Side-chain swaps in a minibinder against L-dopachrome isomerase

The starting design is a 65-residue minibinder that lays three strands across a helix and a neighbouring strand of its target, an L-dopachrome isomerase from Omphalotaceae. All structures and outcomes described here come from computation, not from experiment.

Target sequence: MPTIDLKTNVPIQKTDQFILELSKLGADTLGKPEKFINVTVSTQPMTFQGTLDPAFQCTVTSLGNLDSASCARYSKAFFDHFEKTLGVKDDRGYM

Starting design: SPEEVPVPEPPYRRLVALGGSAEVLEARAWRDEEKGRTLVVVRFRLPDGREFFISQIVRDENLNQ

In silico complex, binder last:
């Protein structure tokens, strides 16, 4: 059962919509049925590289599909998504 | 299409440190020449056999940091 845990310092205004969009992105990106995707999102203070500017940490766990080339494709999809939806520059997060 | 490149050492060390005591399985990097960005990915294995990865996108000017 894949899990996606996003921690960020960016306020999220339409939380339900955000979580559901991330769940669909996770299913599409990982190639798994959405009913197997678990998404959690939390907003809290954080620093990244010594500043309080927008940032994130996102943990994706999965079984059986984490070869390095796939992980690169997953990373690009999620970094692009968070820049679009949170305004976090792609060099201010860990995946 | 980004092209695979040798893994830059400072980002590699940073990601390995973030993986803690997990075993490093593989590290690879890809450079997007148009954007001037390099994605670094490190795969890890936990003692119970589960795997995870940590990745970071690094701008060209920060590859030596």
């Amino acid at each position: 059962m894949p899990t996606i845990d996003l921690k960020t310092n960016v306020p999220i205004q339409k939380t339900d919509q955000f979580i559901l969009e991330l769940s669909k992105l996770g299913a599409d990106t990982l190639g798994k049925p959405e009913k197997f995707i678990n998404v959690t999102v939390s907003t809290q203070p954080m620093t990244f590289q010594g500043t309080l500017d927008p940032a994130f940490q996102c943990t994706v766990t999965s079984l059986g599909n984490l070869d390095s080339a796939s992980c690169a494709r997953y990373s690009k999809a999620f970094f692009d998504h968070f820049e679009k939806t949170l305004g976090v520059k792609d060099d201010r997060g860990y995946m | 299409s980004p092209e695979e490149v040798p893994v830059p050492e400072p980002p590699y060390r940073r990601l390995v440190a973030l993986g803690g005591s997990a075993e490093v399985l593989e590290a690879r990097a890809w450079r997007d020449e148009e954007k001037g960005r390099t994605l670094v990915v490190v795969r890890f294995r936990l003692p119970d056999g589960r795997e995870f990865f940590i990745s970071q996108i690094v701008r060209d000017e920060n590859l030596n940091q």

The binder's first strand meets the start of the target helix, around Ser68, through Glu26, Arg28 and Trp30. On its second strand, Leu39 and Val41 cover target Ala72. On its third, Phe53 nestles among target Leu66, Cys71, Tyr74 and Met95, while Ser55 hydrogen-bonds to target Ser75 and pairs its backbone with that of Met95. Leu15 and Leu18 of the binder's helix rest on target Tyr94, and binder Arg37 and Arg59 form salt bridges with target Asp90 and Asp91, respectively. Each trial alters the running best, which is initially this design.

Trial 1. With R43N, on the second strand, predicted binding is stronger, and the swap is kept. The arginine lies along target Leu66, Asp67 and Ser68, which the shorter asparagine only grazes. Binder Glu51 gains a backbone hydrogen bond with target Ser62, while binder Phe53 leaves Leu66. Removing a long side chain may let the neighbouring strand settle differently.

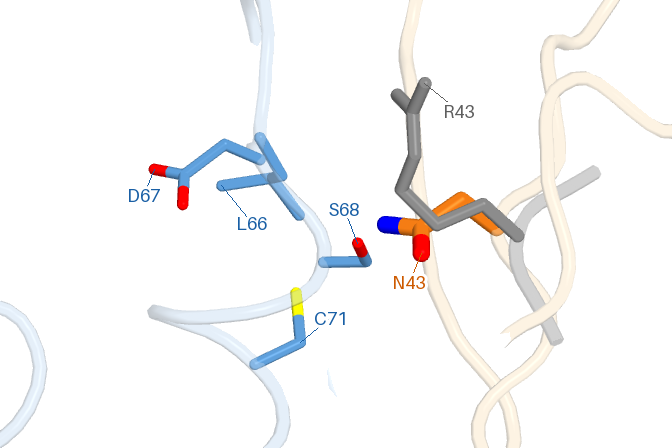
R43N beside target Leu66, Asp67, Ser68 and Cys71, with the old side chain gray, the new one orange and target residues blue. Each close-up shows one of several predicted models, with close polar atoms joined by dashes; some don't hold up in repeat predictions, and the text doesn't count them.

Trial 2. R50L, on the third strand, leaves predicted binding about the same and is not adopted. The arginine touches target Leu63, and the leucine reaches Thr61 and Ser62 as well. Wider coverage of this stretch apparently adds little.

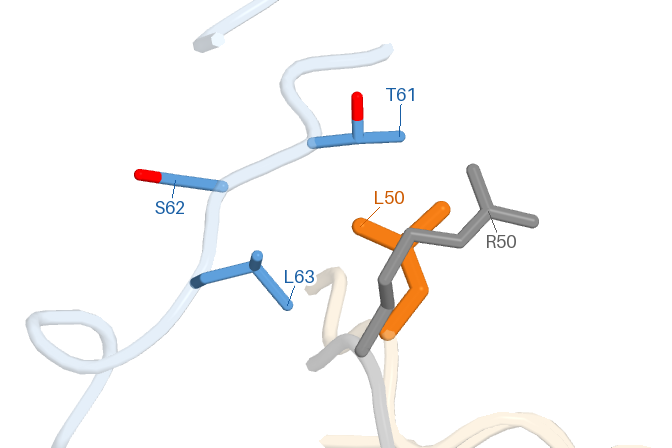
R50L with target Thr61, Ser62 and Leu63.

Trial 3. L39F and E51L together make the modelled interface deteriorate, so the running best stands. Leu39 sits against target Ala72 and Ser75, whereas the phenylalanine merely brushes Lys76. On the third strand, Leu51 keeps the backbone pairing with target Ser62 but cannot replace the glutamate's hydrogen bond to the Leu66 backbone. Either loss could be responsible.

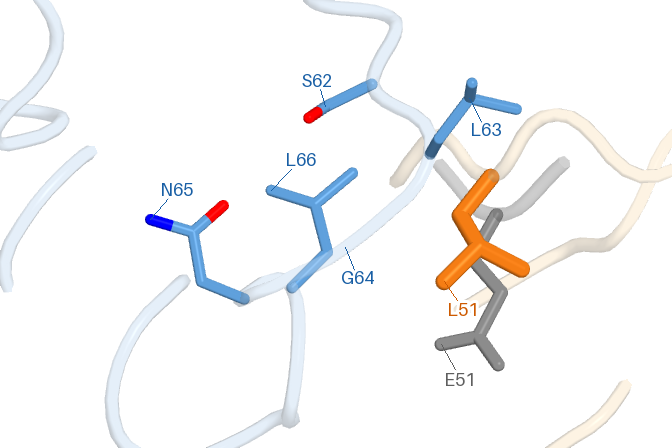
E51L along the target stretch from Ser62 to Leu66.

Trial 4. L18E, in the binder's helix, makes no appreciable difference to predicted binding and is set aside. The glutamate leans on target Tyr94 as the leucine does, which suggests that this contact does not need a fully hydrophobic side chain.

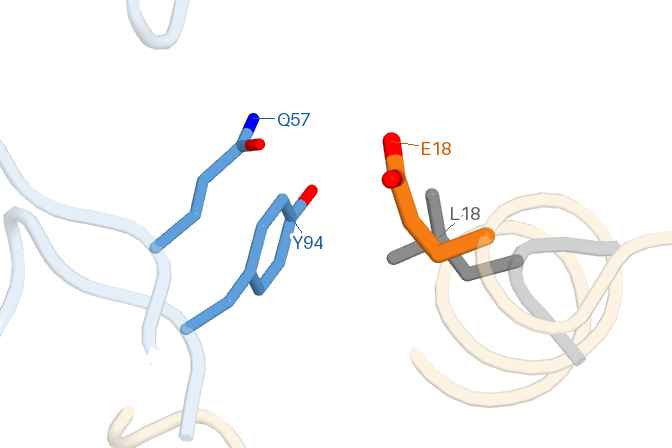
L18E with target Gln57 and Tyr94.

Trial 5. The design carrying W30Q and Q56S is expected to be a stronger binder and becomes the running best. Trp30 spreads over target Ser68, Ala69 and Ala72; the glutamine instead hydrogen-bonds to target Lys76, which also ceases to lie near the like charge of binder Lys35. On the third strand, Ser56 preserves the contact with target Tyr94. A friendlier setting for Lys76 is a plausible cause, but neither swap is tested alone.

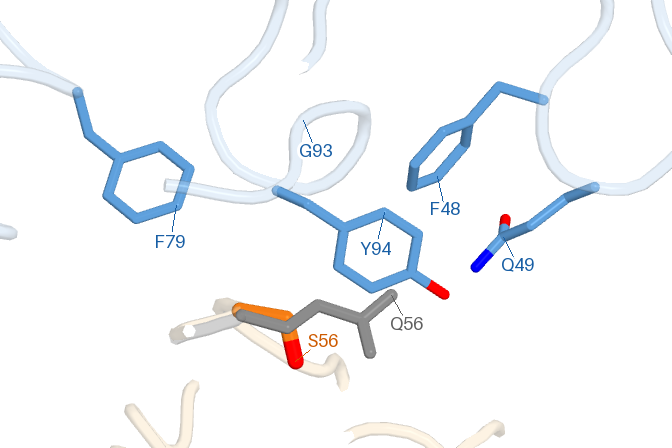
Q56S with target Phe48, Gln49, Phe79, Gly93 and Tyr94.

Trial 6. After I57H, on the third strand, predicted binding is essentially unchanged, and the isoleucine stays. Both side chains contact target Phe79 and Asp90, and the histidine adds contact with Asp91 and a hydrogen bond to the Asp90 backbone. That bond may only repay the cost of taking a polar ring out of water.

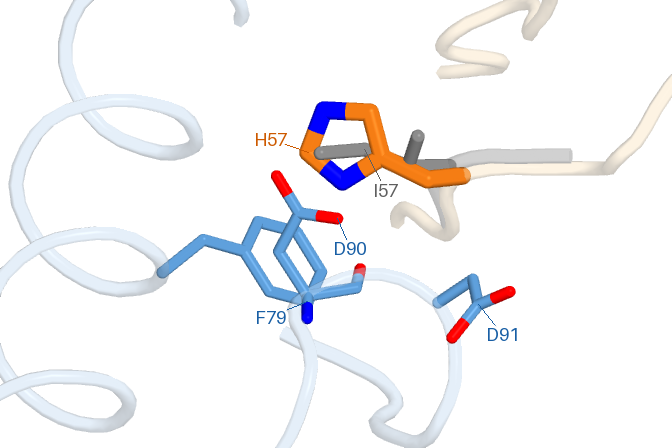
I57H with target Phe79, Asp90 and Asp91.

Trial 7. Combining L39N with E51D gives weaker predicted binding, and both are dropped. Asn39 trades the leucine's packing against target Ala72, Ser75 and Lys76 for hydrogen bonds to Ser75 and the Ala72 backbone. Asp51 bonds to the backbone of target Asn65 in place of Leu66. The new bonds seem a poor exchange for nonpolar cover, though either swap may contribute.

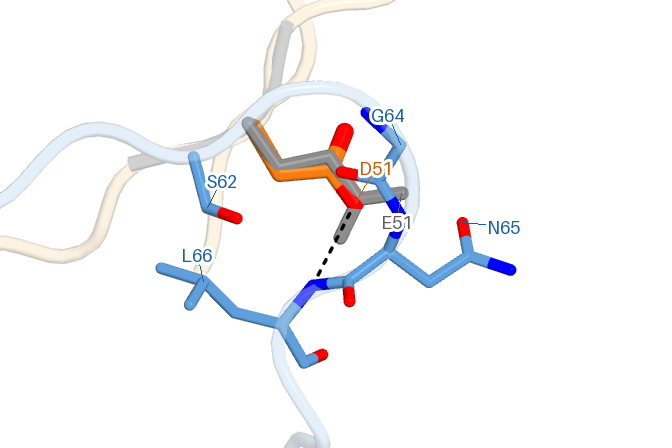
E51D with target Ser62, Gly64, Asn65 and Leu66.

Trial 8. L39T alone yields what is expected to be a weaker binder, so the leucine remains. Where leucine spans target Ala72, Ser75 and Lys76, threonine scarcely reaches Ser75. This isolates position 39 and suggests that a short, partly polar side chain cannot fill the space over the helix.

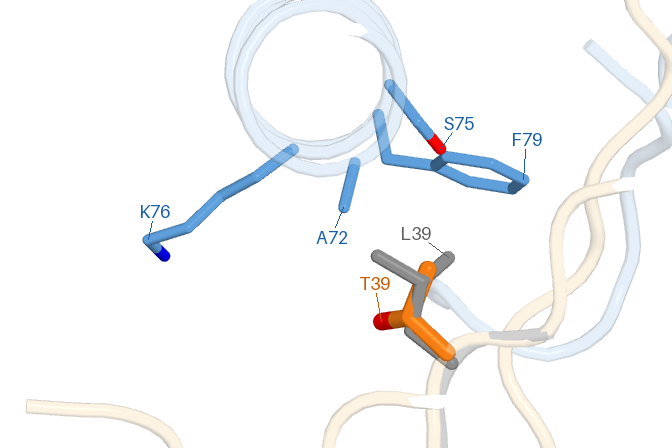
L39T with target Ala72, Ser75, Lys76 and Phe79.

Trial 9. With I54R, on the third strand, the modelled interface improves, and the swap is carried forward. The isoleucine contacts target Tyr94, while the arginine lies against Thr59. Binder Phe53 regains target Leu66 and binder Glu26 recovers a hydrogen bond to target Ser68, although binder Glu51 loses its bond to Leu66. The benefit may come from this wider adjustment, since the arginine forms no salt bridge with the target.

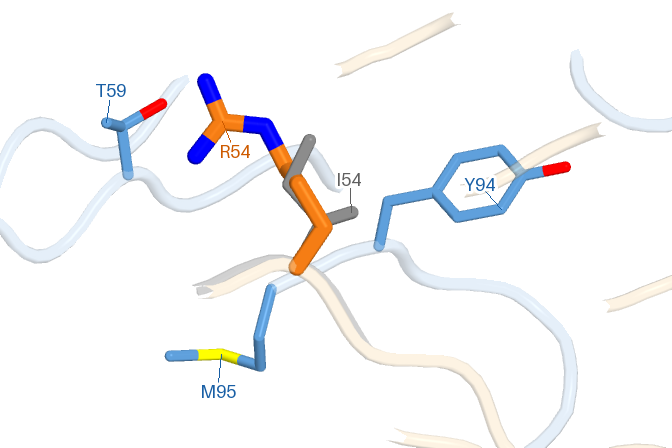
I54R with target Thr59, Tyr94 and Met95.

Trial 10. P2F and S55D make predicted binding far weaker and are discarded. Near the binder's N-terminus, Phe2 leans on target Lys76, which the proline hardly reaches. Asp55 keeps the serine's hydrogen bonds to target Ser75 and Met95, but also presses against Phe79 and Met95. Burying a carboxylate among these nonpolar side chains is the likely penalty, though the pairing leaves this unproven.

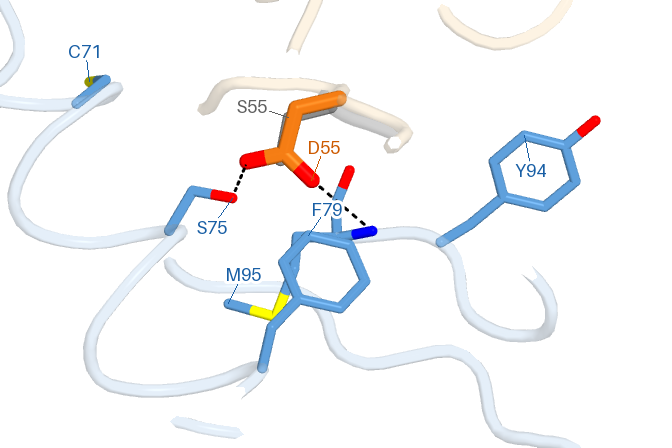
S55D with target Cys71, Ser75, Phe79, Tyr94 and Met95.

Trial 11. With P2E and D32N, predicted binding is stronger, and both join the running best. Glu2 turns the proline's glancing contact with target Lys76 into close packing and a salt bridge. Binder position 32, on the first strand, has no lasting target contact before or after. The charge pair is the visible explanation, but a contribution from Asn32 cannot be excluded.

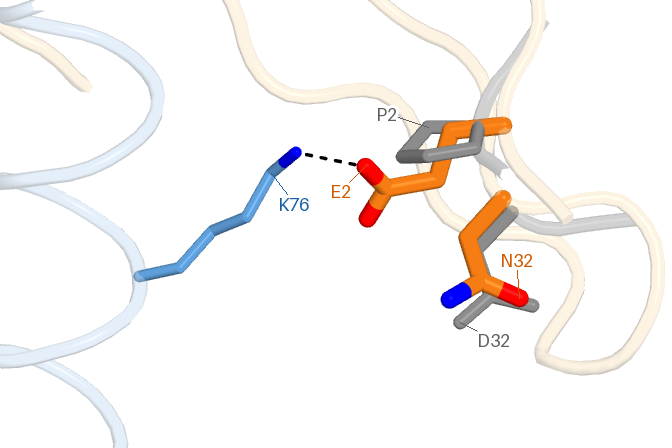
P2E and D32N with target Lys76.

Trial 12. When L39F is made on its own, the modelled interface deteriorates, and the swap is rejected. The ring touches target Ala72, Ser75 and Lys76, just as leucine does, but binder Val41 loses its packing against Ala72 and binder Glu2 against Lys76. The extra bulk probably holds these neighbours off the helix.

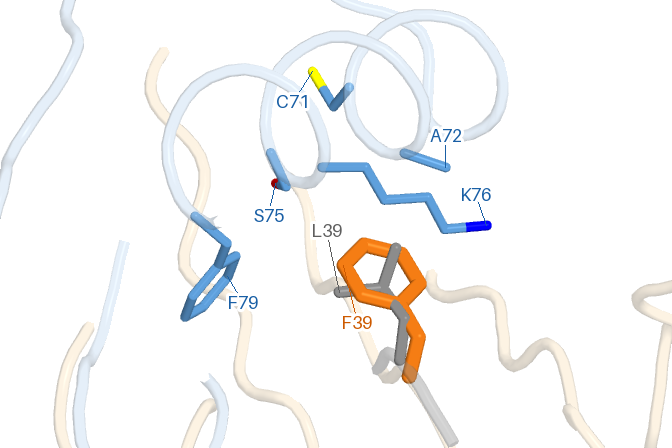
L39F with target Cys71, Ala72, Ser75, Lys76 and Phe79.

Trial 13. V41Y, on the second strand, is expected to bind about as well as the running best, which keeps its valine. Either side chain contacts target Cys71 and Ala72. Binder Asn43 and Arg54 gain hydrogen bonds to the target, while binder Arg28 loses its bond to target Ser68 and its contact with Ala69, so the changes may cancel.

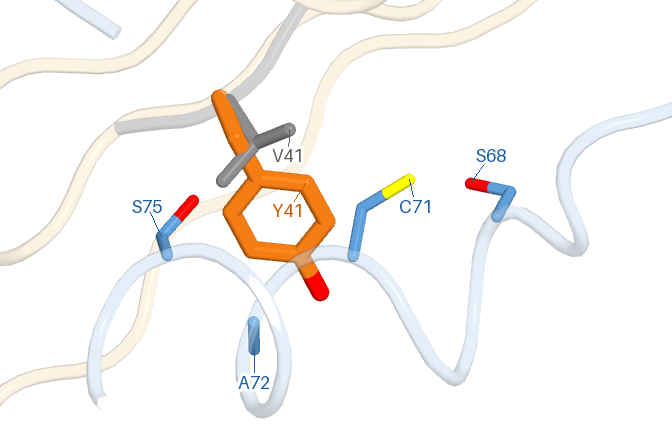
V41Y with target Ser68, Cys71, Ala72 and Ser75.

Trial 14. S21D, in a binder loop, gives stronger predicted binding and is retained. Neither serine nor aspartate makes a persistent contact with the target, so the contacts do not explain the gain.

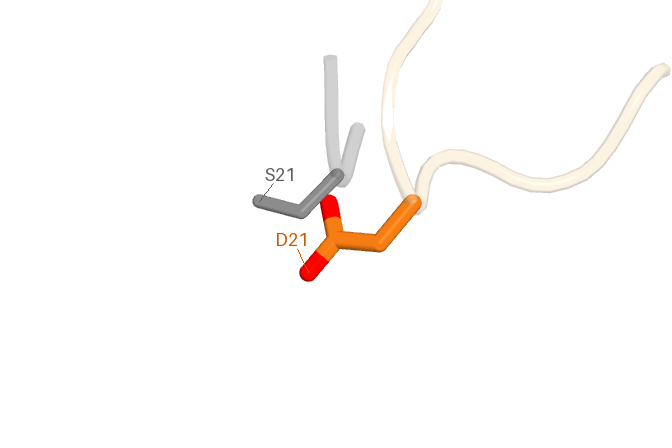
S21D, with no target residue close enough to be drawn.

Trial 15. The variant with L39F and N43D is expected to be a far weaker binder and is not kept. Phe39 again retains the leucine's contacts while binder Val41 and Glu2 lose packing. Asn43, which by now hydrogen-bonds to the backbone of target Leu66, gives way to an aspartate that bonds to the Ser68 backbone and touches Cys71. A negative charge near target Asp67 may compound the cost of the ring.

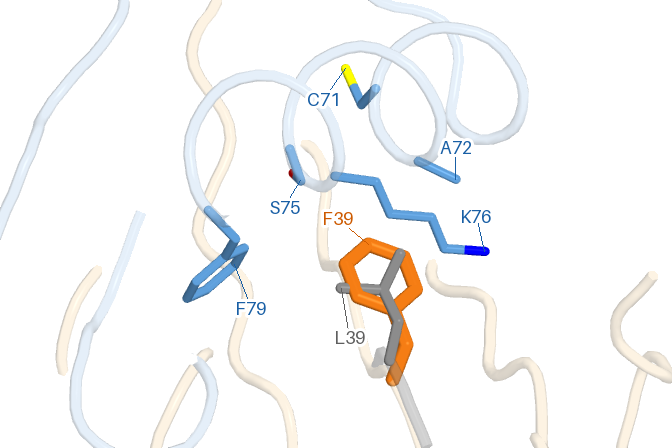
L39F beside target Cys71, Ala72, Ser75, Lys76 and Phe79.

Trial 16. With S56K and R59K, both on the third strand, predicted binding is weaker, and the running best is unchanged. Lys56 extends beyond the serine's contact with target Tyr94 to Phe48, Gly93 and the Asp91 backbone. Lys59 keeps the salt bridge to Asp91 and avoids the arginine's closeness to target Lys89. These seemingly favorable contacts do not account for the loss.

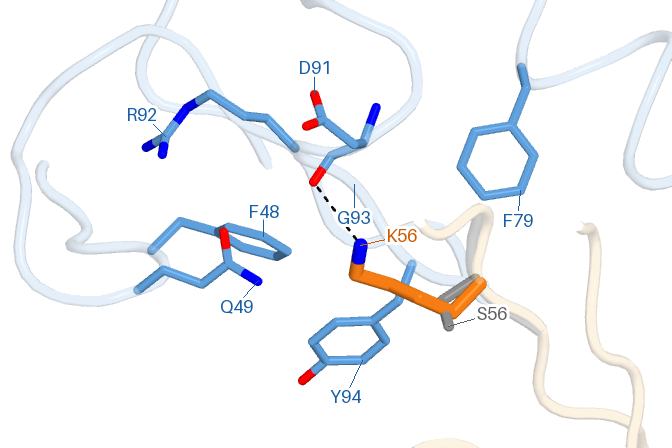
S56K with target residues including Phe48, Asp91, Gly93 and Tyr94.

Trial 17. Under L39N and V41A the modelled interface deteriorates sharply, and neither is adopted. Asn39 again replaces the leucine's packing with hydrogen bonds to target Ala72 and Ser75. Ala41 still meets target Cys71 and Ala72, and binder Gln30 loses its bond to target Lys76. Trimming the nonpolar surface at both positions probably leaves the helix poorly covered.

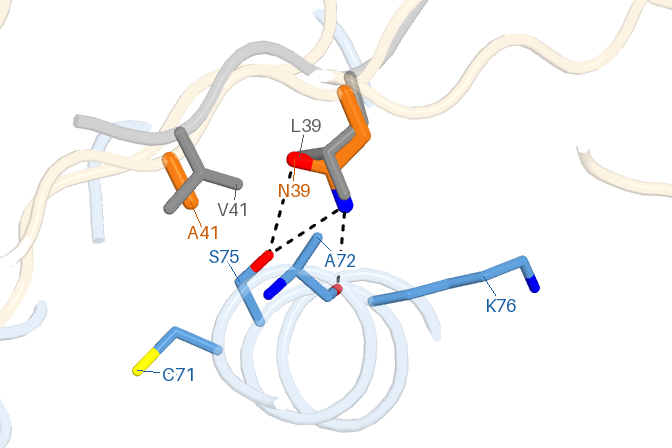
L39N and V41A with target Cys71, Ala72, Ser75 and Lys76.

Trial 18. F53H makes predicted binding much weaker, so the phenylalanine stays. Its ring sits among target Val60, Leu66, Cys71 and Met95. The histidine gains a hydrogen bond to target Ser75 but loses Val60 and Leu66. A smaller, polar ring appears ill suited to this hydrophobic pocket.

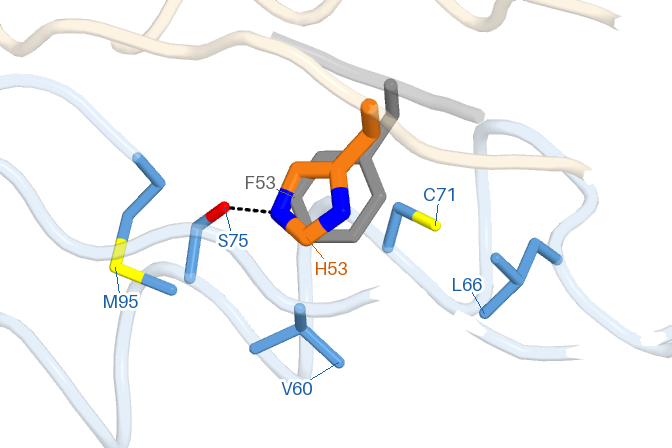
F53H with target Val60, Leu66, Cys71, Ser75 and Met95.

Trial 19. Q30F with N43R produces what is expected to be a weaker binder, and both are left out. Phe30 rests on target Ala72 and forfeits the glutamine's hydrogen bond to Lys76. Arg43 lies along target Leu66 and Asp67 without the asparagine's bond to the Leu66 backbone. The result agrees with trials 1 and 5, though it does not separate the two swaps.

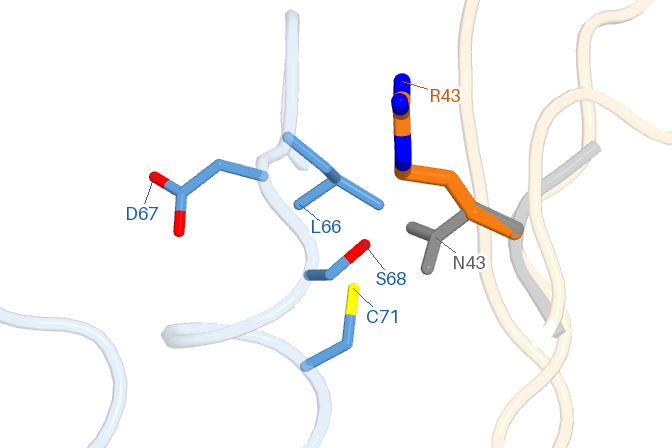
N43R with target Leu66, Asp67, Ser68 and Cys71.

The best design overall is the one reached in trial 14, carrying P2E, S21D, W30Q, D32N, R43N, I54R and Q56S. It is expected to be a far stronger binder than the starting design, and its interface is predicted with confidence.

Final design: SEEEVPVPEPPYRRLVALGGDAEVLEARAQRNEEKGRTLVVVNFRLPDGREFFRSSIVRDENLNQ

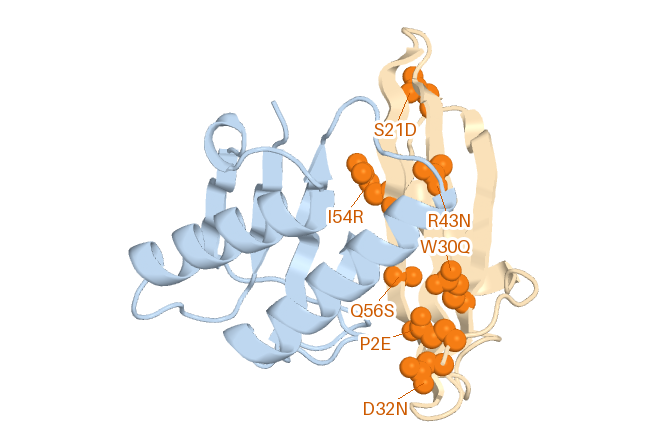
The final complex, with the target pale blue, the binder pale orange and side chains that differ from the start as orange spheres.

Against this target, the predictions favor a closely fitted hydrophobic core. Binder Phe53 fills the pocket of target Val60, Leu66, Cys71 and Met95, and binder Leu39 and Val41 cover the helix around target Ala72. Beside them, a small, neutral Ser55 bonds to target Ser75 and pairs with the Met95 backbone.

Around that core, the favored designs use polar side chains: Glu2 and Gln30 for target Lys76, Asn43 for the target Leu66 backbone, and Arg37 and Arg59 for target Asp90 and Asp91. Arginine at binder position 54 and aspartate at 21 also help in the models, for less evident reasons. Positions 18, 41, 50 and 57 each tolerate a quite different side chain without gain.

The predictions disfavor histidine at 53, arginine at 43, and a bulkier or more polar residue at 39. Aspartate at 43 or 55, alanine at 41, phenylalanine at 30 and lysines at 56 and 59 are suspect on the evidence of paired swaps only. In the core, an added hydrogen bond is not predicted to make up for lost nonpolar packing.